Researcher: The target is a DUF2007 domain-containing protein from an Armatimonadota bacterium: MDMRWYILGERERQRIGQFVAVAAAYDDMTATLVRDHLLQNGIDAAFPPVFTLYWSKPTRIWVHADDEAEALRLLEELRARWVSN

The starting design is a 92-residue minibinder: NPPRRSVAGDPEWWRYVYREQGPIVERVMRENRGNPAVVRAIKETLRQIRETFRRIEREEKKKNPDEAKIKRESARLAALFARLAALVIAAQ

Structure prediction before any mutation:
């Protein structure tokens, strides 16, 4: 499966309420995979309902601000496994 | 520090979703102006979303807001946004 997601840099990690954006994905299957990875590791994660016909920009995956550091660590591990093969 | 909320239980999350989806929903209604049943269903769902936000805002302004009520109303928003998404997809 092609990897079509990336980890947001510090300046890109927008905050809304108690939540911070940590990753972005270019399609709903990839966004679901990234979110589900975080969920499987105990991190509550979400992205907005998506209308695929209107995807002009990648969708962001959001976590609670208290989980930011752990989410980033898990995403770094996921990325490393993905690119190592 | 404020109590931690789940995504679905946080009204600020749904306010963000509402802002994000507004232009898309307006475009869908414009593209479907020849199908008034679809447009009416979308408008009614938006009306219910706005009313649910108003109930949450009234509760948030109380001296001792009821967190359980805010969570229930936020869950209602989740259902309404899911319906809105389904209507938008069906209109395609």
């Amino acid at each position: 499966m092609d990897m079509r997601w990336y980890i947001l840099g510090e300046r890109e990690r927008q905050r809304i309420g108690q939540f911070v954006a940590v990753a972005a994905a270019y399609d709903d299957m990839t966004a679901t995979l990234v979110r589900d990875h975080l969920l499987q590791n105990g991190i509550d994660a979400a992205f907005p309902p998506v209308f695929t016909l209107y995807w002009s920009k990648p969708t962001r995956i959001w976590v609670h601000a208290d989980d930011e550091a752990e989410a980033l660590r898990l995403l770094e591990e996921l990325r490393a496994r993905w690119v190592s093969n | 520090n404020p109590p931690r909320r789940s995504v679905a239980g946080d009204p600020e999350w749904w306010r963000y979703v509402y802002r994000e989806q507004g232009p898309i929903v307006e475009r869908v209604m414009r593209e479907n102006r020849g199908n008034p049943a679809v447009v009416r269903a979308i408008k009614e769902t938006l009306r219910q979303i706005r009313e649910t936000f108003r109930r949450i805002e009234r509760e948030e302004k109380k001296k001792n807001p009821d967190e359980a009520k805010i969570k229930r109303e936020s869950a209602r928003l989740a259902a309404l946004f899911a319906r809105l998404a389904a209507l938008v997809i069906a209109a395609q």

How does it sit?

Modeller: Its opening loop runs past the target's Gln18, Phe19, Asp44 and His64, with binder Arg4 forming a salt bridge to target Asp67. Helix 1 lies across the target's Ala46 to Pro49 stretch and Trp62, and helices 1 and 3 flank the target's Phe51. All structures and outcomes here are computed, with no affinity measured.

Researcher: Each round puts a binder substitution into the incumbent, the best design so far. What does A85D do?

Modeller: Predicted affinity holds steady. In helix 3, alanine touches the target's Phe51, whereas aspartate meets Val50. The charge seems tolerated, but the starting design stays.

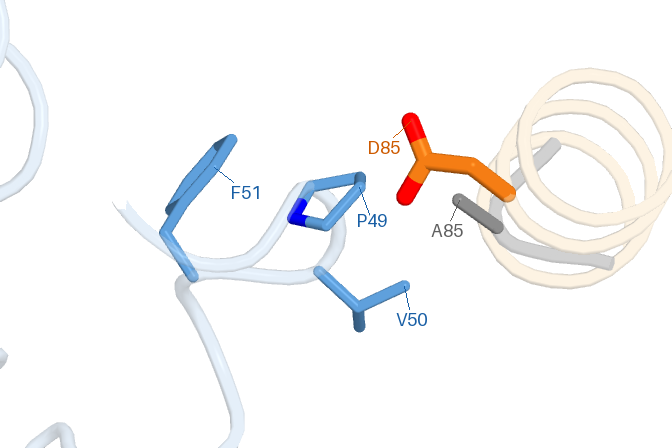
A85D beside target Pro49, Val50 and Phe51, with the old side chain gray, the new one orange and target residues blue. The close-ups each come from a single predicted structure, whose polar contacts are dashed; a bond that most other predictions lack is treated as absent in the text.

Researcher: And A85M?

Modeller: Again, predicted affinity hardly moves. The long, nonpolar methionine spans the target's Pro49, Val50 and Phe51, yet that wider reach brings no advantage.

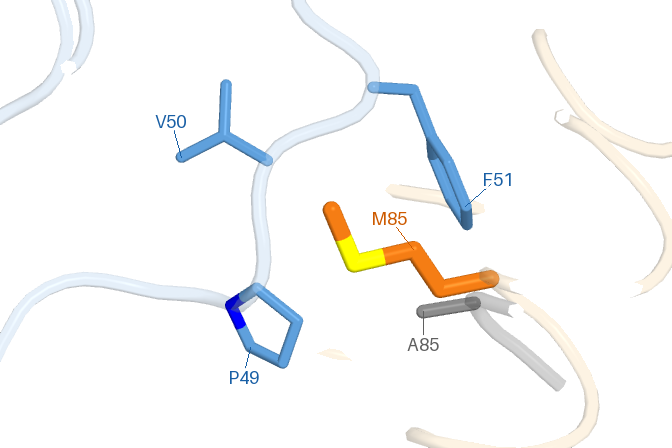
A85M with target Pro49, Val50 and Phe51.

Researcher: What about W13F, in helix 1?

Modeller: Predicted affinity increases greatly, making this the incumbent. Both rings touch the target's Ala46, Phe47, Pro48 and Trp62. The binder's loop rearranges its contacts, giving up backbone hydrogen bonds to target Gln18 while gaining one to His64. The smaller ring may settle more comfortably into this hydrophobic patch.

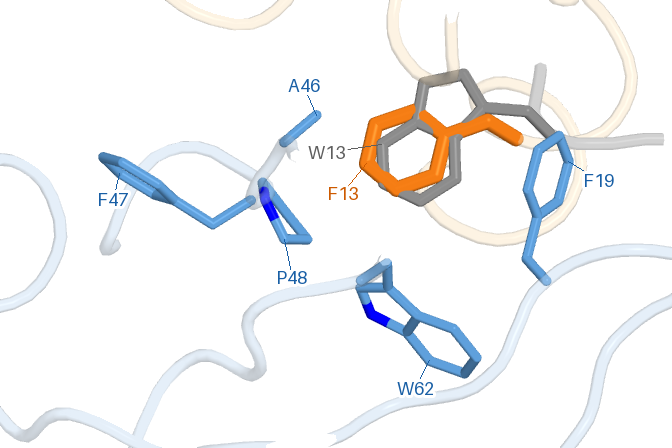
W13F among target Phe19, Ala46, Phe47, Pro48 and Trp62.

Researcher: How does S6T fare?

Modeller: It leaves predicted affinity about level. This loop serine grazes the target's Asp44 and His64. Threonine rests more fully against Asp44, but is not kept.

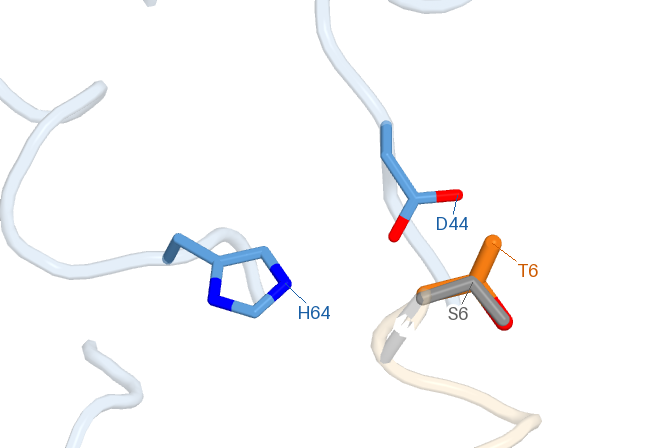
S6T near target Asp44 and His64.

Researcher: And V25F?

Modeller: There is no real change in predicted affinity. Either side chain reaches from helix 1 to the target's Phe51, so an aromatic ring seems to offer nothing over valine.

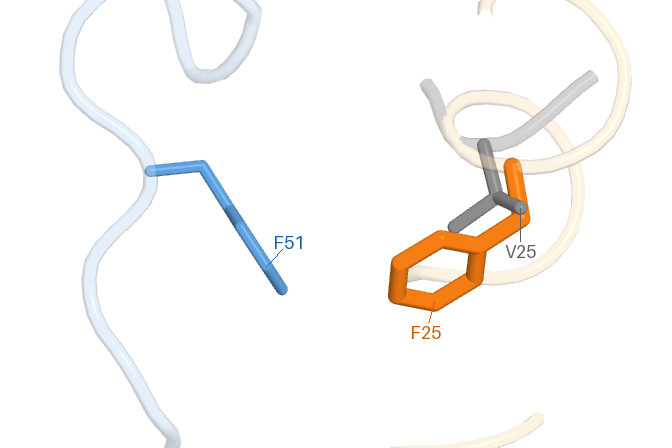
V25F beside target Phe51.

Researcher: What happens with A8T?

Modeller: Predicted affinity increases, and Thr8 joins Phe13 in the incumbent. Both alanine and threonine only brush the target's Ala46, and the loop's hydrogen bond to target His64 disappears, so the contacts don't explain the gain. A branched side chain might steady the loop.

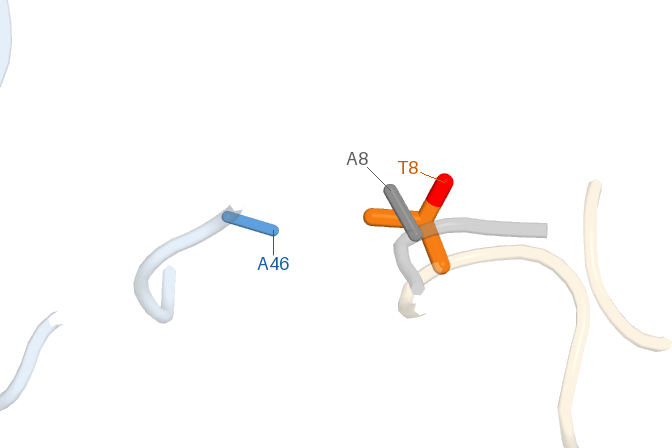
A8T near target Ala46.

Researcher: What about R5A, in the same loop?

Modeller: Predicted affinity decreases sharply. Arginine only skims the target's Gln18, Phe19 and His64, and alanine makes no lasting contact. Such light contacts hardly explain the drop, though the positive charge may complement nearby acidic residues.

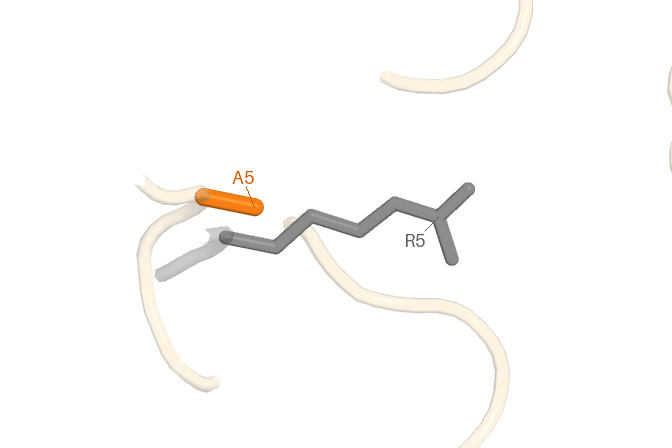
R5A, with no target residue near enough to draw.

Researcher: And Y16L?

Modeller: That decreases predicted affinity. Leucine keeps this helix 1 tyrosine's partners, the target's Ile16 and Trp62, while binder Val7 loses touch with Trp62. A flat ring probably covers this surface better than a branched chain.

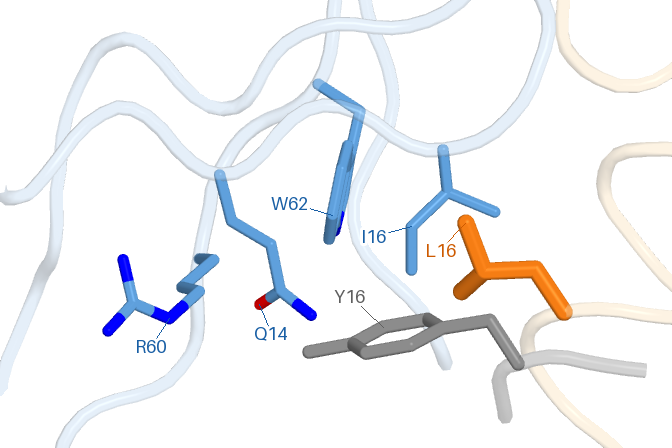
Y16L with target Gln14, Ile16, Arg60 and Trp62.

Researcher: What does D10V do?

Modeller: It brings a large decrease in predicted affinity. Valine touches the target's Phe19 just as aspartate does, so a lost partner is not the cause. Aspartate sits just before helix 1, where its carboxylate could stabilize the helix's start.

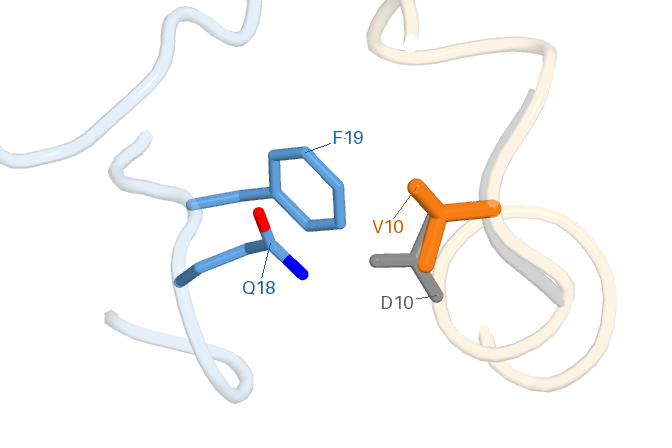
D10V beside target Gln18 and Phe19.

Researcher: And D10F?

Modeller: Predicted affinity decreases steeply here too. The ring also meets the target's Phe19, while binder Arg4 loses contact with target His64. Both hydrophobic replacements fit the idea that aspartate helps shape the loop. Asp10 stays.

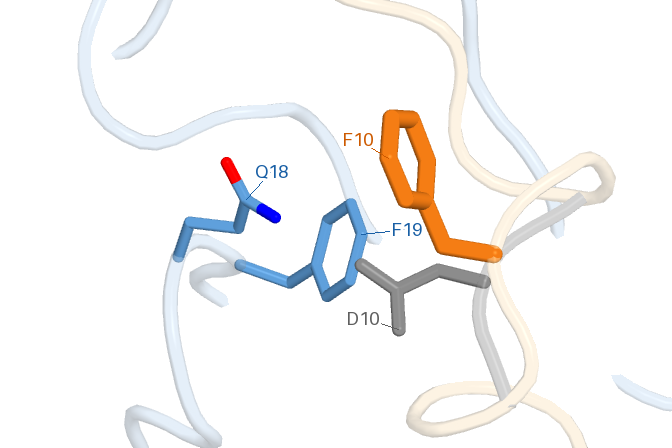
D10F beside target Gln18 and Phe19.

Researcher: How about A85Q?

Modeller: Predicted affinity is essentially unchanged. Alanine now touches the target's Pro49 and Phe51; glutamine adds Val50 and hydrogen-bonds to its backbone. That bond may merely replace one with water.

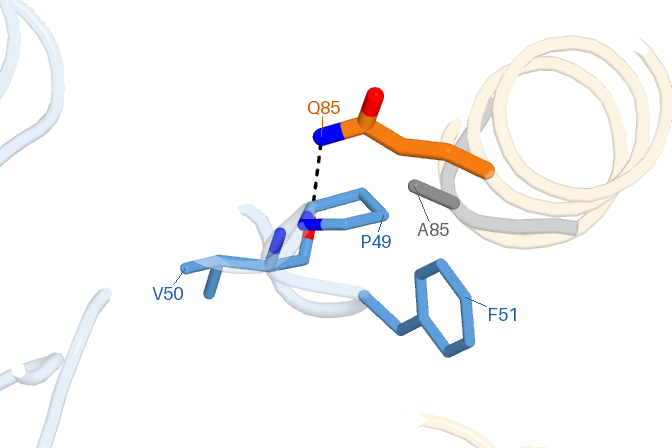
A85Q with target Pro49, Val50 and Phe51.

Researcher: And R72A, in helix 3?

Modeller: It makes no appreciable difference to predicted affinity. Neither residue stays in contact with the target, which probably explains why. The incumbent stands.

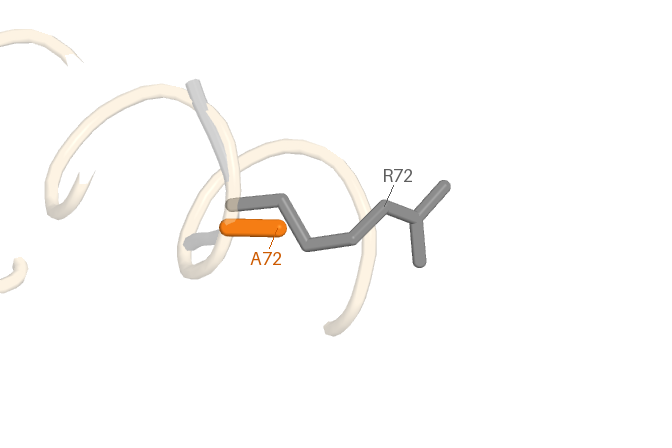
R72A, with no target residue within drawing range.

Researcher: What comes of F13Y?

Modeller: A large decrease in predicted affinity follows. Phenylalanine nestles against the target's Phe47, Pro48 and Trp62. Tyrosine keeps Trp62 but trades Pro48 for Phe19 and Ala46, and hydrogen-bonds to Phe47's backbone. Binder Gln21 and Val25 also lose contacts. Like tryptophan, tyrosine is larger than phenylalanine and carries a polar group, which may suit this patch poorly.

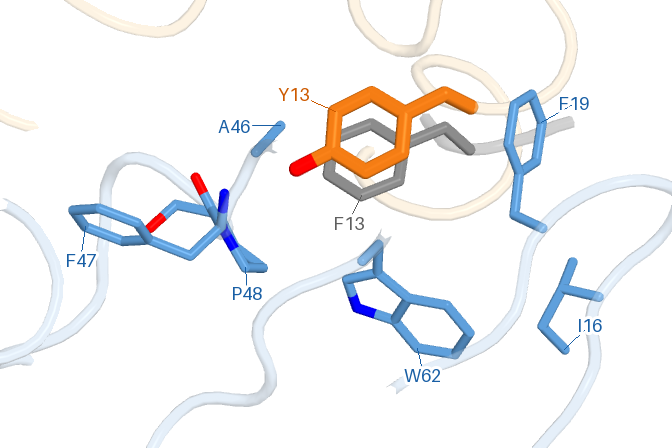
F13Y among target Ile16, Phe19, Ala46, Phe47, Pro48 and Trp62.

Researcher: And Q21K, further along helix 1?

Modeller: Predicted affinity increases, so the incumbent takes on Lys21. Glutamine touches the target's Phe51 and hydrogen-bonds to Pro49's backbone. Lysine keeps only the Phe51 contact, but binder Leu84 now reaches that ring, and binder Ile89 meets target Leu53. Closer nonpolar packing may outweigh the lost bond.

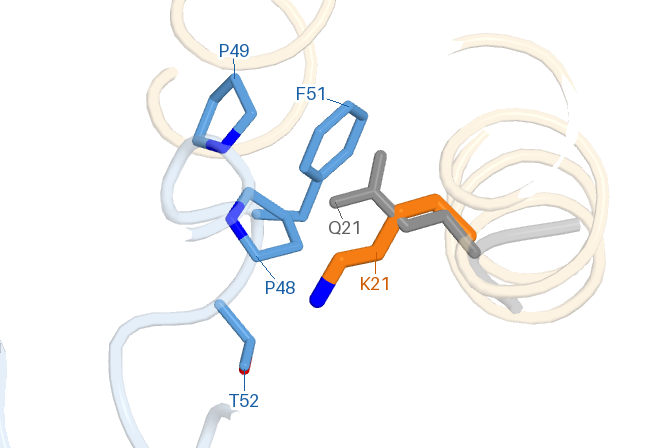
Q21K with target Pro48, Pro49, Phe51 and Thr52.

Researcher: What does W14F do?

Modeller: Predicted affinity decreases dramatically. Tryptophan extends from helix 1 to the target's Pro49, a contact phenylalanine fails to hold. Proline stacks well on aromatic faces, and the larger ring is presumably needed to reach it.

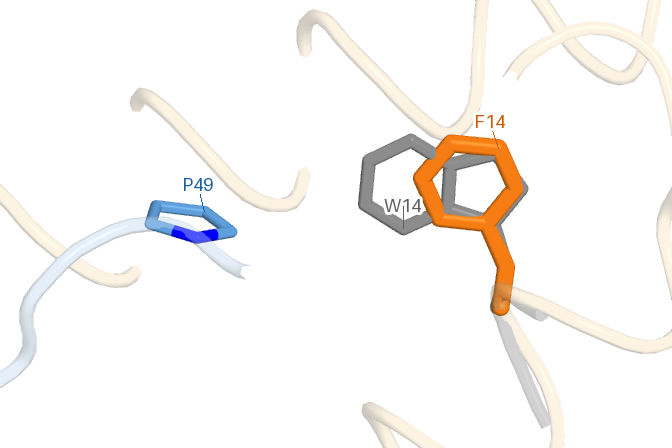
W14F near target Pro49.

Researcher: And V7T?

Modeller: The prediction is a decrease in affinity. This loop valine contacts the target's Phe19, Ala46, Trp62 and Val63, with a backbone hydrogen bond to Asp44. Threonine adds a side-chain bond to Asp44 but loses Trp62 and Val63. A hydroxyl seems a poor exchange for a methyl in these nonpolar surroundings.

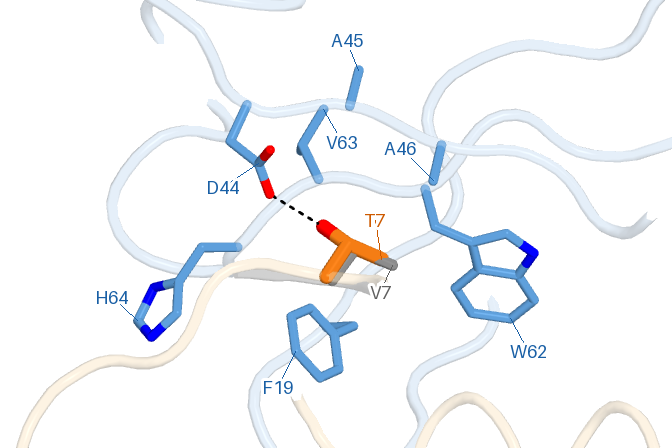
V7T among target Phe19, Asp44, Ala46, Trp62 and Val63.

Researcher: How does F81L fare?

Modeller: Predicted affinity stays much the same. From helix 3, both side chains only graze the target's Pro49 and Phe51, so the ring appears dispensable. Phe81 remains.

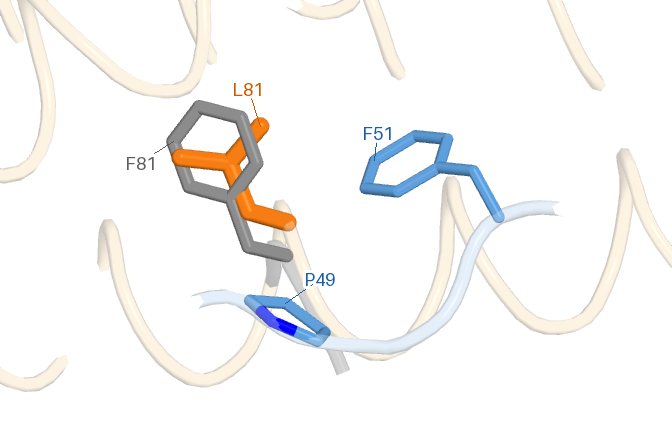
F81L near target Pro49 and Phe51.

Researcher: And F81N?

Modeller: Predicted affinity decreases heavily. Asparagine grazes the same target residues, though binder Val7 slips off target Trp62. Since leucine is tolerated, hydrophobic bulk here may support the binder's own helical packing.

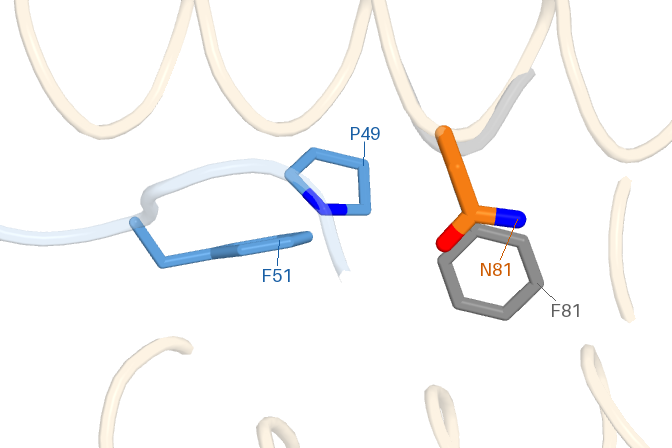
F81N near target Pro49 and Phe51.

Researcher: Which design comes out best overall?

Modeller: The one carrying W13F, A8T and Q21K, with a confidently modelled interface and predicted affinity far above the start's: NPPRRSVTGDPEFWRYVYREKGPIVERVMRENRGNPAVVRAIKETLRQIRETFRRIEREEKKKNPDEAKIKRESARLAALFARLAALVIAAQ

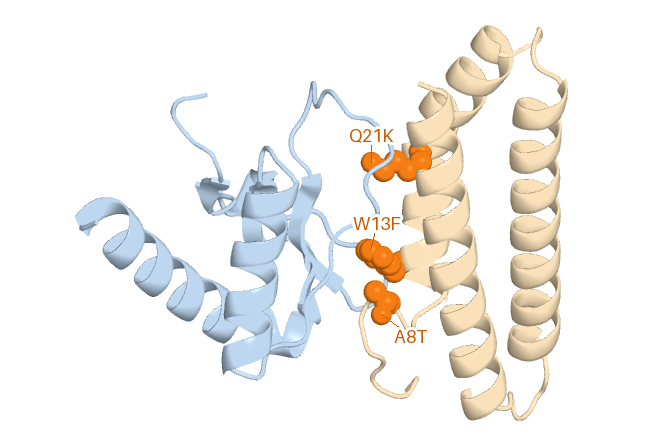
The final complex, with the target pale blue, the binder pale orange and side chains that differ from the start as orange spheres.

Researcher: So what does this target want from a binder?

Modeller: The predictions favor nonpolar side chains of well-matched size. Around the target's Trp62, that means valine at binder position 7, phenylalanine at 13 and tyrosine at 16, with tryptophan at 14 reaching target Pro49. The target's Phe51 is surrounded by binder Lys21, Ile24, Val25, Leu84, Ala85, Val88 and Ile89, and extra bulk at 25 or 85 adds nothing.

They also favor keeping the binder's Arg5, Thr8 and Asp10 and a hydrophobic residue at 81, perhaps partly for structural support. Binder Arg4's salt bridge to target Asp67 persists, though no round tests it.

The changes to avoid are hydroxyls at 7 or 13, smaller side chains at 5, 14 or 16, hydrophobic replacements at 10 and asparagine at 81. None of the new side-chain hydrogen bonds at 7, 13 or 85 increases predicted affinity.